Interviewer: The starting design is a nanobody against a CdiI immunity protein domain-containing protein from Thermosporothrix.

Target: MDIVLDTVCTFDKVVNQFLAEYCEIGEDLRITDDELFHEFRQYWLQVTHDDHYPALLGQFRVYLTEHGYRSSSGKHPEWYGLTLRKR

Starting nanobody: QVQLQESGGGLVQAGGSLRLSCAASGSIGDSDIAGWYRQAPGKQREFVAISRSGSRFYAGSVKGRFTISRDNAKNTVYLQMNSLEPEDTAVYYCNVLDAFDEYWGQGTQVTVSA

Here is the predicted structure of the unmutated complex.
């Protein structure tokens, strides 16, 4: 129980930081799943140094879905409502 | 730690309006994501609306009927709900996401009768 709660808290905090620092929200914004996860995975590795976190992509997608970001289906899914901040 | 308290829920007839308020115990910054989610009995919690720095994003089912707004001086987030439908019946939760933490309110019941 405690291990699961700690893992969820750590994952949620890193995702929250990623959204705050690397993303912007908006009605007409979208980004491909591939591009978004590429940036998230790089961020995850940079801040946690953990390249063995189980089902990282799947958990990231669940988090986004639970927070209102919907993805399209198909070979190249896109997320609506967010994109990466310009560099 | 920020605490959130929703108010303004109740029973309303279809076609009616309600305004929900979410009072925060601490400051809500312009860069914080503030939003509303809802959960109907037996269903998963679903997104309603979020805002950040003047940008807004709505679920398709509420776009054009609901308006999210905020008053940072009062640390309060609002949801104006117009043209309510029975399918809008749910417990509505306030949510604030800062750079490190996510905060949820306890919810306020909205019931829309036919």
């Amino acid at each position: 129980m405690d291990i699961v709660l700690d893992t969820v808290c750590t994952f949620d905090k890193v995702v929250n930081q990623f959204l705050a620092e690397y993303c912007e929200i908006g009605e007409d914004l979208r980004i491909t799943d591939d591009e978004l996860f590429h940036e998230f995975r790089q961020y995850w590795l940079q801040v946690t140094h953990d390249d063995h976190y189980p089902a990282l992509l799947g958990q990231f997608r669940v988090y986004l879905t639970e927070h209102g970001y919907r993805s399209s289906s198909g070979k190249h899914p896109e997320w609506y409502g967010l994109t990466l901040r310009k560099r | 730690q920020v605490q959130l308290q929703e108010s303004g829920g109740g029973l309303v007839q279809a076609g009616g309006s309600l305004r929900l308020s979410c009072a925060a115990s601490g400051s809500i910054g312009d860069s914080d994501i503030a939003g509303w989610y809802r959960q109907a009995p037996g269903k998963q919690r679903e997104f309603v609306a979020i805002s950040r720095s003047g940008s807004r994003f709505y679920a398709g089912s509420v776009k054009g009927r609901f308006t999210i707004s905020r008053d940072n001086a009062k640390n309060t987030v609002y949801l104006q709900m117009n043209s309510l439908e029975p399918e809008d019946t749910a417990v509505y939760y306030c949510n604030v996401l800062d750079a490190f933490d996510e905060y949820w309110g306890q919810g306020t019941q909205v019931t829309v009768s036919a």

How does it sit?

Designer: Numbering each chain sequentially, the binder's framework residues Tyr37 and Phe47 rest against target His67. Its CDR2 loop covers target Ile25 and Tyr69, while CDR3 reaches the helix bearing Lys13 and Asn16. All structures and outcomes here are computed and would need experimental confirmation. Each mutant is compared with the reference, the best design so far.

Interviewer: Is the F57T mutant a better binder than the reference?

Designer: No, it's predicted to be poorer. Binder Phe57, in CDR2, lies against target Glu27, Tyr69 and Gly81. Threonine is probably too small and polar to cover that patch.

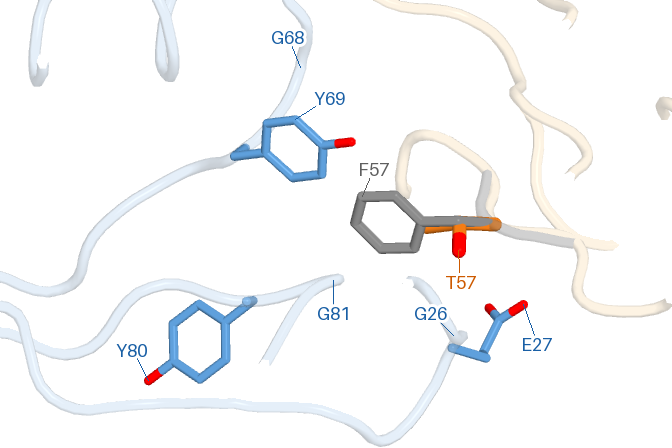
F57T overlaid on the reference pose, with the old side chain gray, the new one orange, and target residues including Glu27, Tyr69 and Gly81 blue. Dashes in these pictures mark polar contacts in a single prediction; the text follows the consensus of the predictions, so the two can differ.

Interviewer: Briefly, F100V and binding?

Designer: Impairs it, by prediction. Binder Phe100, in CDR3, only grazes target Lys13, Asn16 and Gln17, and the mutant has no reliable placement, so the contacts don't explain the loss.

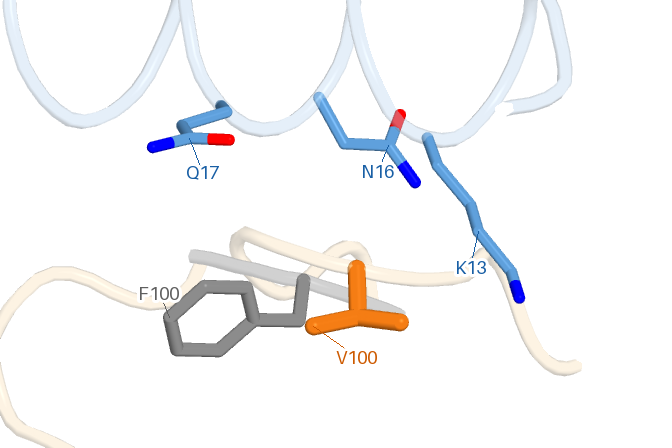
F100V beside target Lys13, Asn16 and Gln17.

Interviewer: Does I33L+I50H improve binding?

Designer: No, predicted binding worsens. Binder Ile50, in CDR2, nestles against target Ile25 and Tyr69, which CDR1's Ile33 skims. Polar histidine may suit that greasy patch poorly, though neither change is tested alone.

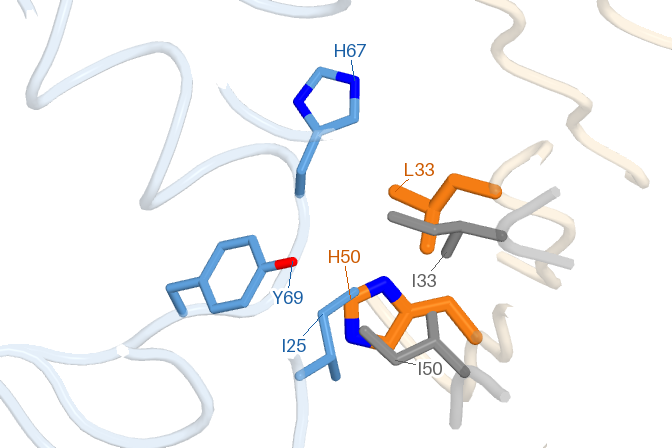
I33L+I50H with target Ile25, His67 and Tyr69.

Interviewer: Is the A34V+R52E version a better binder?

Designer: No, it's modelled as poorer. Binder Ala34 makes no lasting contact, but Arg52 hydrogen-bonds to the backbone of target Ala20 and Cys23 and leans on Ile25. Glutamate would relieve repulsion from target Arg85, yet cannot donate those bonds. That may be the cost, though A34V could contribute.

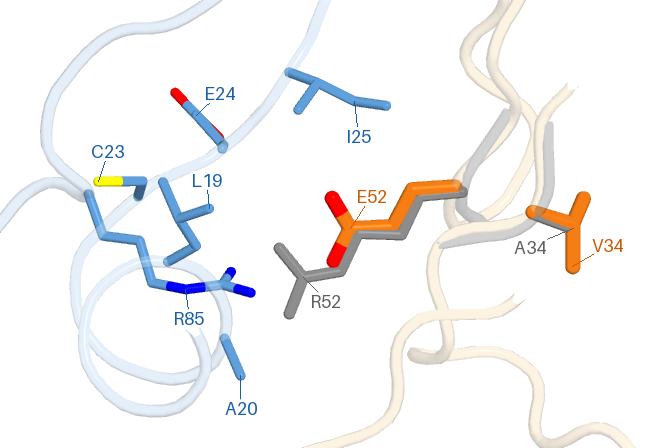
A34V+R52E overlaid on the reference pose, near target Ala20, Cys23 and Arg85.

Interviewer: And the effect of S51N?

Designer: It impairs predicted binding. Binder Ser51 only brushes target Ile25, which explains little. A larger side chain might disturb its CDR2 neighbours, Ile50 and Arg52.

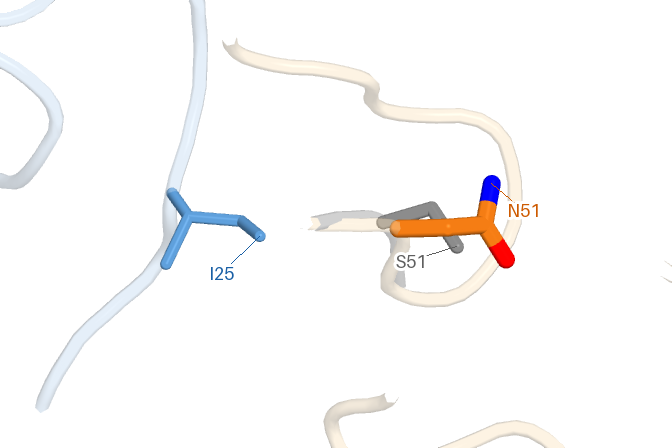
S51N overlaid on the reference pose, beside target Ile25.

Interviewer: Does D101W improve binding?

Designer: No, it's expected to make binding worse. Binder Asp101, in CDR3, forms a salt bridge with target Lys13, which bulky, neutral tryptophan cannot replace.

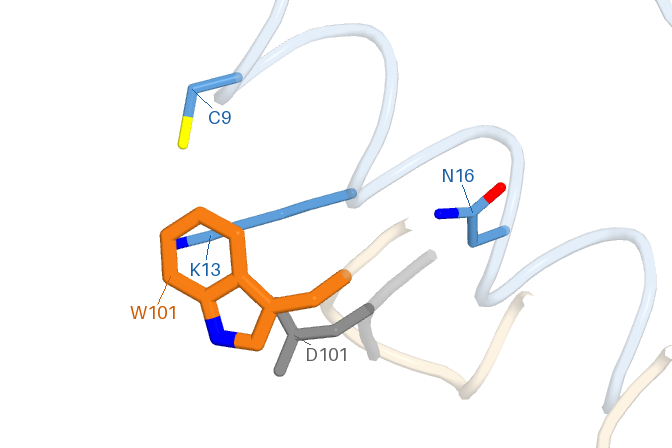
D101W with target Cys9, Lys13 and Asn16.

Interviewer: Does the F100L mutant beat the reference?

Designer: No, it's predicted to bind less well. Like valine, leucine is hydrophobic but has no ring. Binder Phe100 may help shape CDR3, something its light contact with the target helix wouldn't reveal.

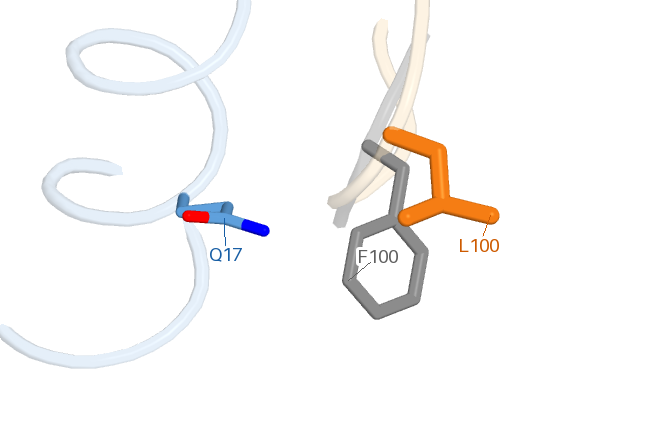
F100L beside target Gln17.

Interviewer: Briefly, D101S and binding?

Designer: Impairs it, in the model. Small serine and large tryptophan both fall short, suggesting that the lost charge opposite target Lys13 matters more than size.

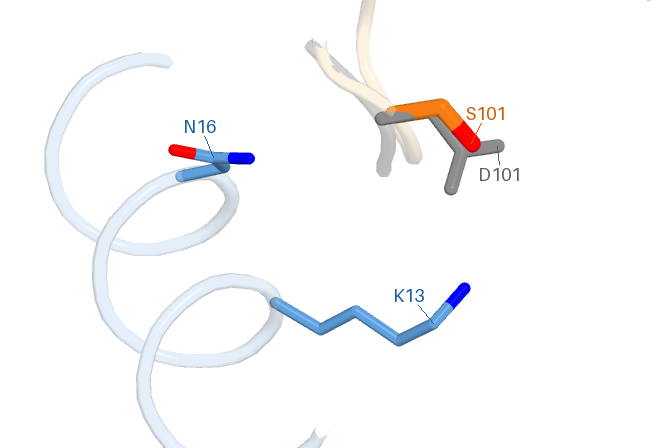
D101S overlaid on the reference pose, near target Lys13 and Asn16.

Interviewer: Does S55T improve binding?

Designer: No, computed binding is worse. Binder Ser55, in CDR2, hardly meets target Ile25. Threonine adds just a methyl group, and the contacts offer no clear reason for the loss.

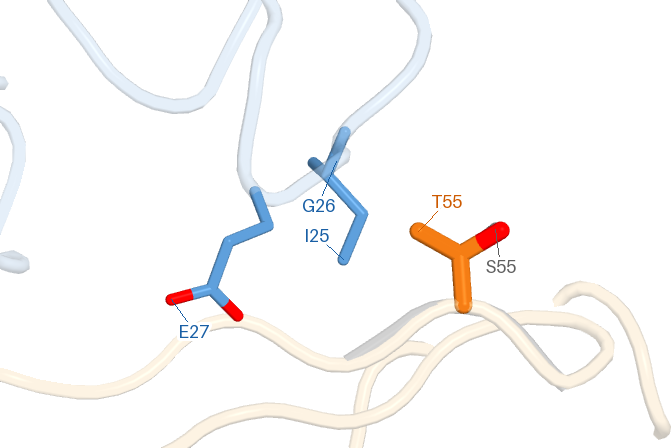
S55T overlaid on the reference pose, near target Ile25, Gly26 and Glu27.

Interviewer: Is R52E+R56T a better binder than the reference?

Designer: No, it's predicted to be poorer. Binder Arg56 only skims target Gly26 and Glu27. Both mutants containing R52E lose ground, which points to Arg52's hydrogen bonds to the target backbone, although neither isolates that change.

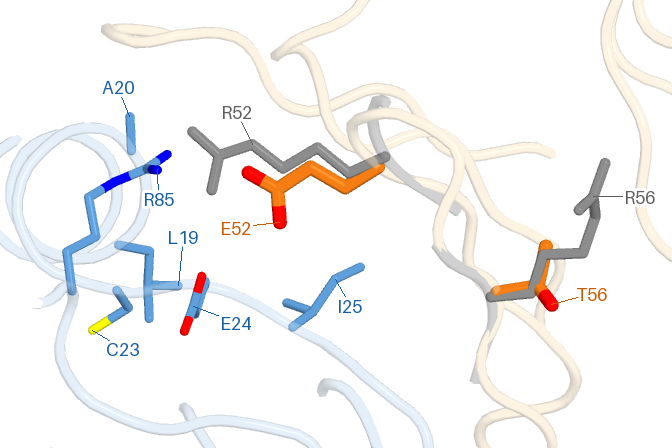
R52E+R56T overlaid on the reference pose, near target Ala20, Cys23 and Arg85.

Interviewer: What does A99G do to binding?

Designer: It improves predicted binding and becomes the reference. Binder Ala99, in CDR3, sits loosely against the target helix. With glycine there, the backbones of binder Gly99 and Asp101 both hydrogen-bond to target Asn16. Losing the methyl group probably gives the loop room or flexibility to settle closer.

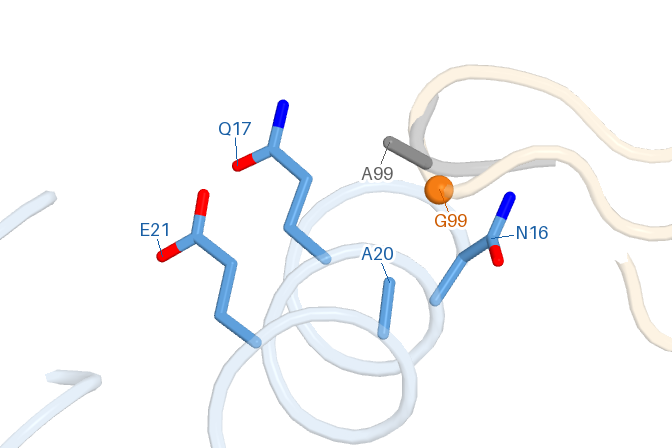
A99G with target Asn16, Gln17 and Ala20.

Interviewer: Does G99L improve binding?

Designer: No, it's predicted to make binding far worse. Binder Gly99 bonds to target Asn16 through its backbone, whereas the mutant has no dependable placement. Glycine beats both alanine and leucine, suggesting little room for a side chain.

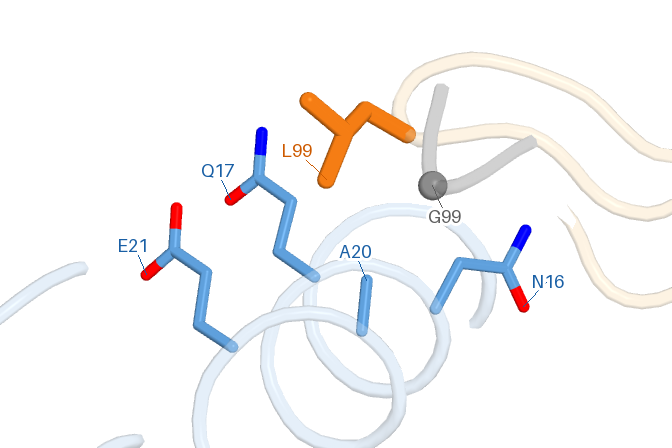
G99L with target Asn16, Gln17 and Ala20.

Interviewer: Is the Y58M+L97I version a better binder?

Designer: Yes, far better by prediction, and both changes join A99G in the reference. Binder position 58, in CDR2, grazes target Glu27 before and after. In CDR3, Ile97 keeps leucine's contact with target Asn16 but leaves His67.

Elsewhere, binder Phe57 gains contact with target Tyr80, and the backbones of binder Gly99 and Phe100 hydrogen-bond to target Gln17 and Asn16, respectively. The bonds from binder Gly99 and Asp101 to target Asn16 disappear, as does the one from binder Arg52 to target Ala20. Isoleucine, branched near the backbone, may reseat CDR3, but neither change can be credited alone.

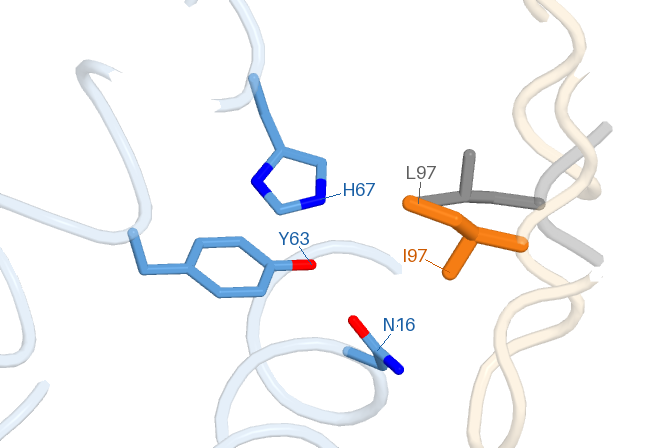
L97I with target Asn16, Tyr63 and His67.

Interviewer: Briefly, S31N and binding?

Designer: Improves it, in the model, so it joins the reference. Binder Ser31, in CDR1, has no stable contact, whereas Asn31 hydrogen-bonds to target Arg85 and the backbone of target Ala20. The longer amide side chain seems to reach partners that serine cannot.

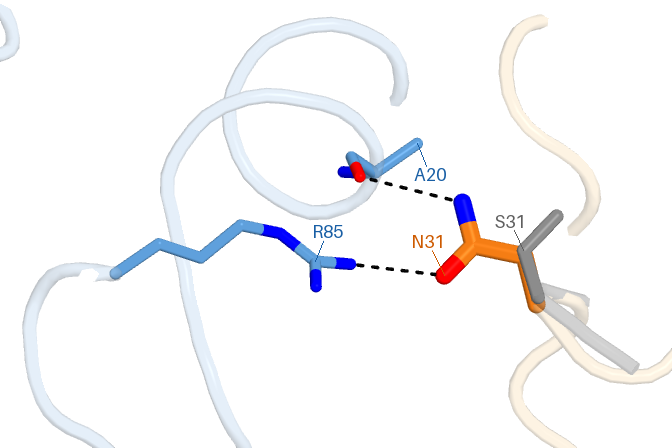
S31N with target Ala20 and Arg85.

Interviewer: Does G54E+F57L improve binding?

Designer: No, it's predicted to be roughly neutral, so the reference stays. Binder position 54 makes no lasting contact either way. Binder Leu57 still covers target Glu27, Tyr69 and Gly81 but loses Tyr80. Other contacts trade off: for example, binder Ser55 gains a hydrogen bond to the backbone of target Ile25, while binder Arg56 loses its backbone bond to target Glu27. Leucine may supply hydrophobic bulk that threonine lacks.

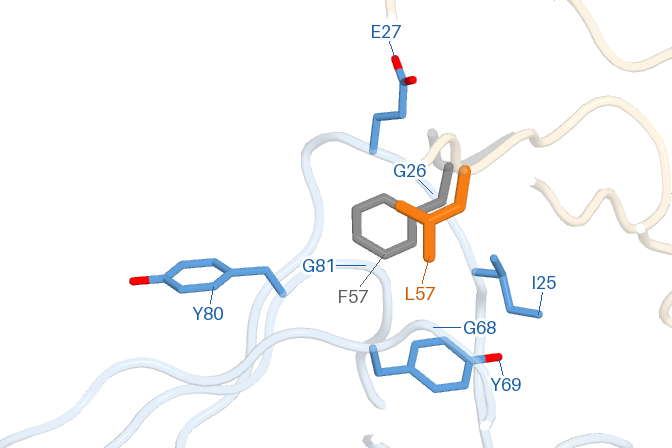
F57L with target Glu27, Tyr69, Tyr80 and Gly81.

Interviewer: Is the E102N mutant a better binder?

Designer: No, it's predicted to be far poorer. Binder Glu102, in CDR3, both presses against and hydrogen-bonds to target His67. The mutant's placement is uncertain, but shorter, uncharged asparagine probably cannot sustain that pairing.

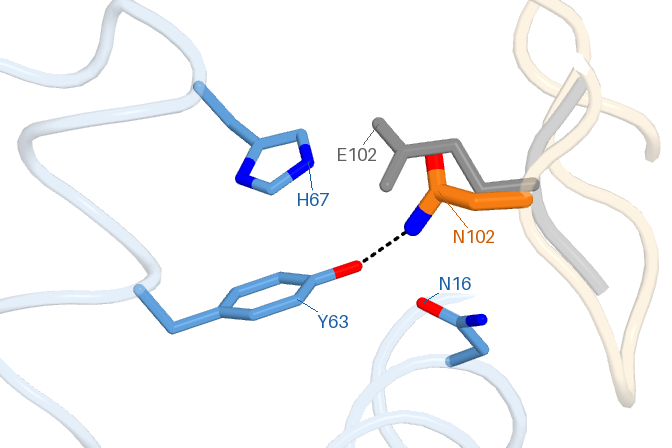
E102N with target Asn16, Tyr63 and His67.

Interviewer: And the effect of N31D+I33Y?

Designer: It severely impairs predicted binding. Aspartate could attract target Arg85, but cannot donate the hydrogen bond that binder Asn31 gives the backbone of target Ala20. Binder Ile33 now fits against target Leu19 and Ile25, where tyrosine may be too large. Either change could be responsible.

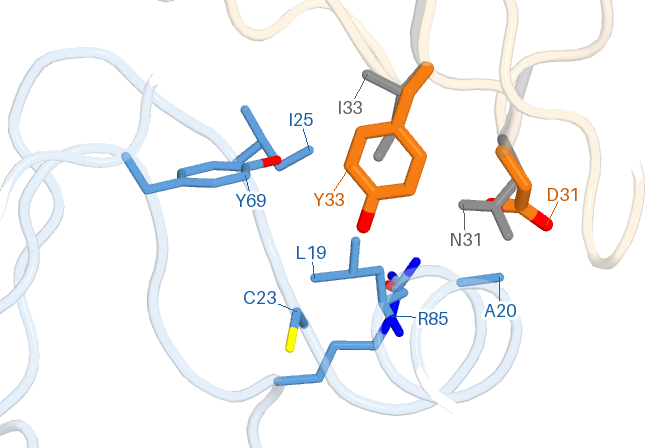
N31D+I33Y overlaid on the reference pose, near target Leu19, Ala20, Ile25 and Arg85.

Interviewer: Which design is best overall?

Designer: The one carrying S31N+Y58M+L97I+A99G. It's predicted to bind far better than the start, with moderate confidence in the modelled interface.

Its sequence is: QVQLQESGGGLVQAGGSLRLSCAASGSIGDNDIAGWYRQAPGKQREFVAISRSGSRFMAGSVKGRFTISRDNAKNTVYLQMNSLEPEDTAVYYCNVIDGFDEYWGQGTQVTVSA

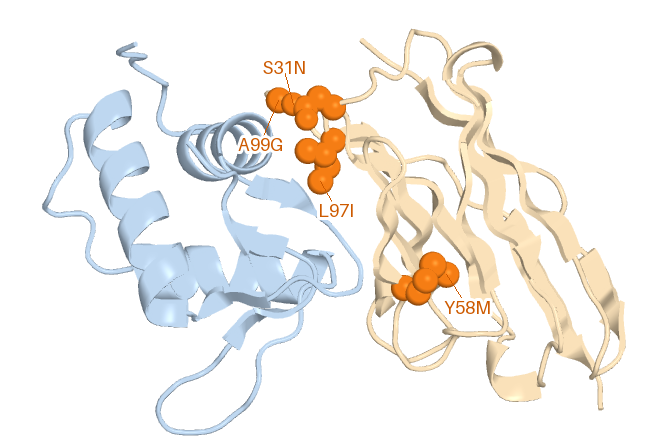
The final complex, with the target pale blue, the binder pale orange, and side chains that differ from the start as orange spheres.

Interviewer: What does this target want from a binder?

Designer: The predictions favor hydrophobic side chains at binder positions 33, 50 and 57, covering target Leu19, Ile25 and Tyr69. Around target His67, they favor keeping the binder's aromatic Tyr37 and Phe47 and acidic Glu102. Binder Asp101 and Lys63 supply opposite charges to target Lys13 and Glu27, while binder Asn31 and Arg52 donate hydrogen bonds to the target backbone. Against the target's Asn16 helix, CDR3 does best with glycine at 99 and phenylalanine at 100, and binder Ile97 is favored together with Met58.

They argue against removing the binder's acids at 101 or 102, adding bulk at 99, or putting small, polar threonine at 57. Acids at binder 31 or 52 also look unfavorable despite nearby target Arg85, though that evidence comes only from paired changes. Even the binder's lightly engaged Ser51 and Ser55 are predicted to do better than their replacements, so sparse contact doesn't make a position free to change.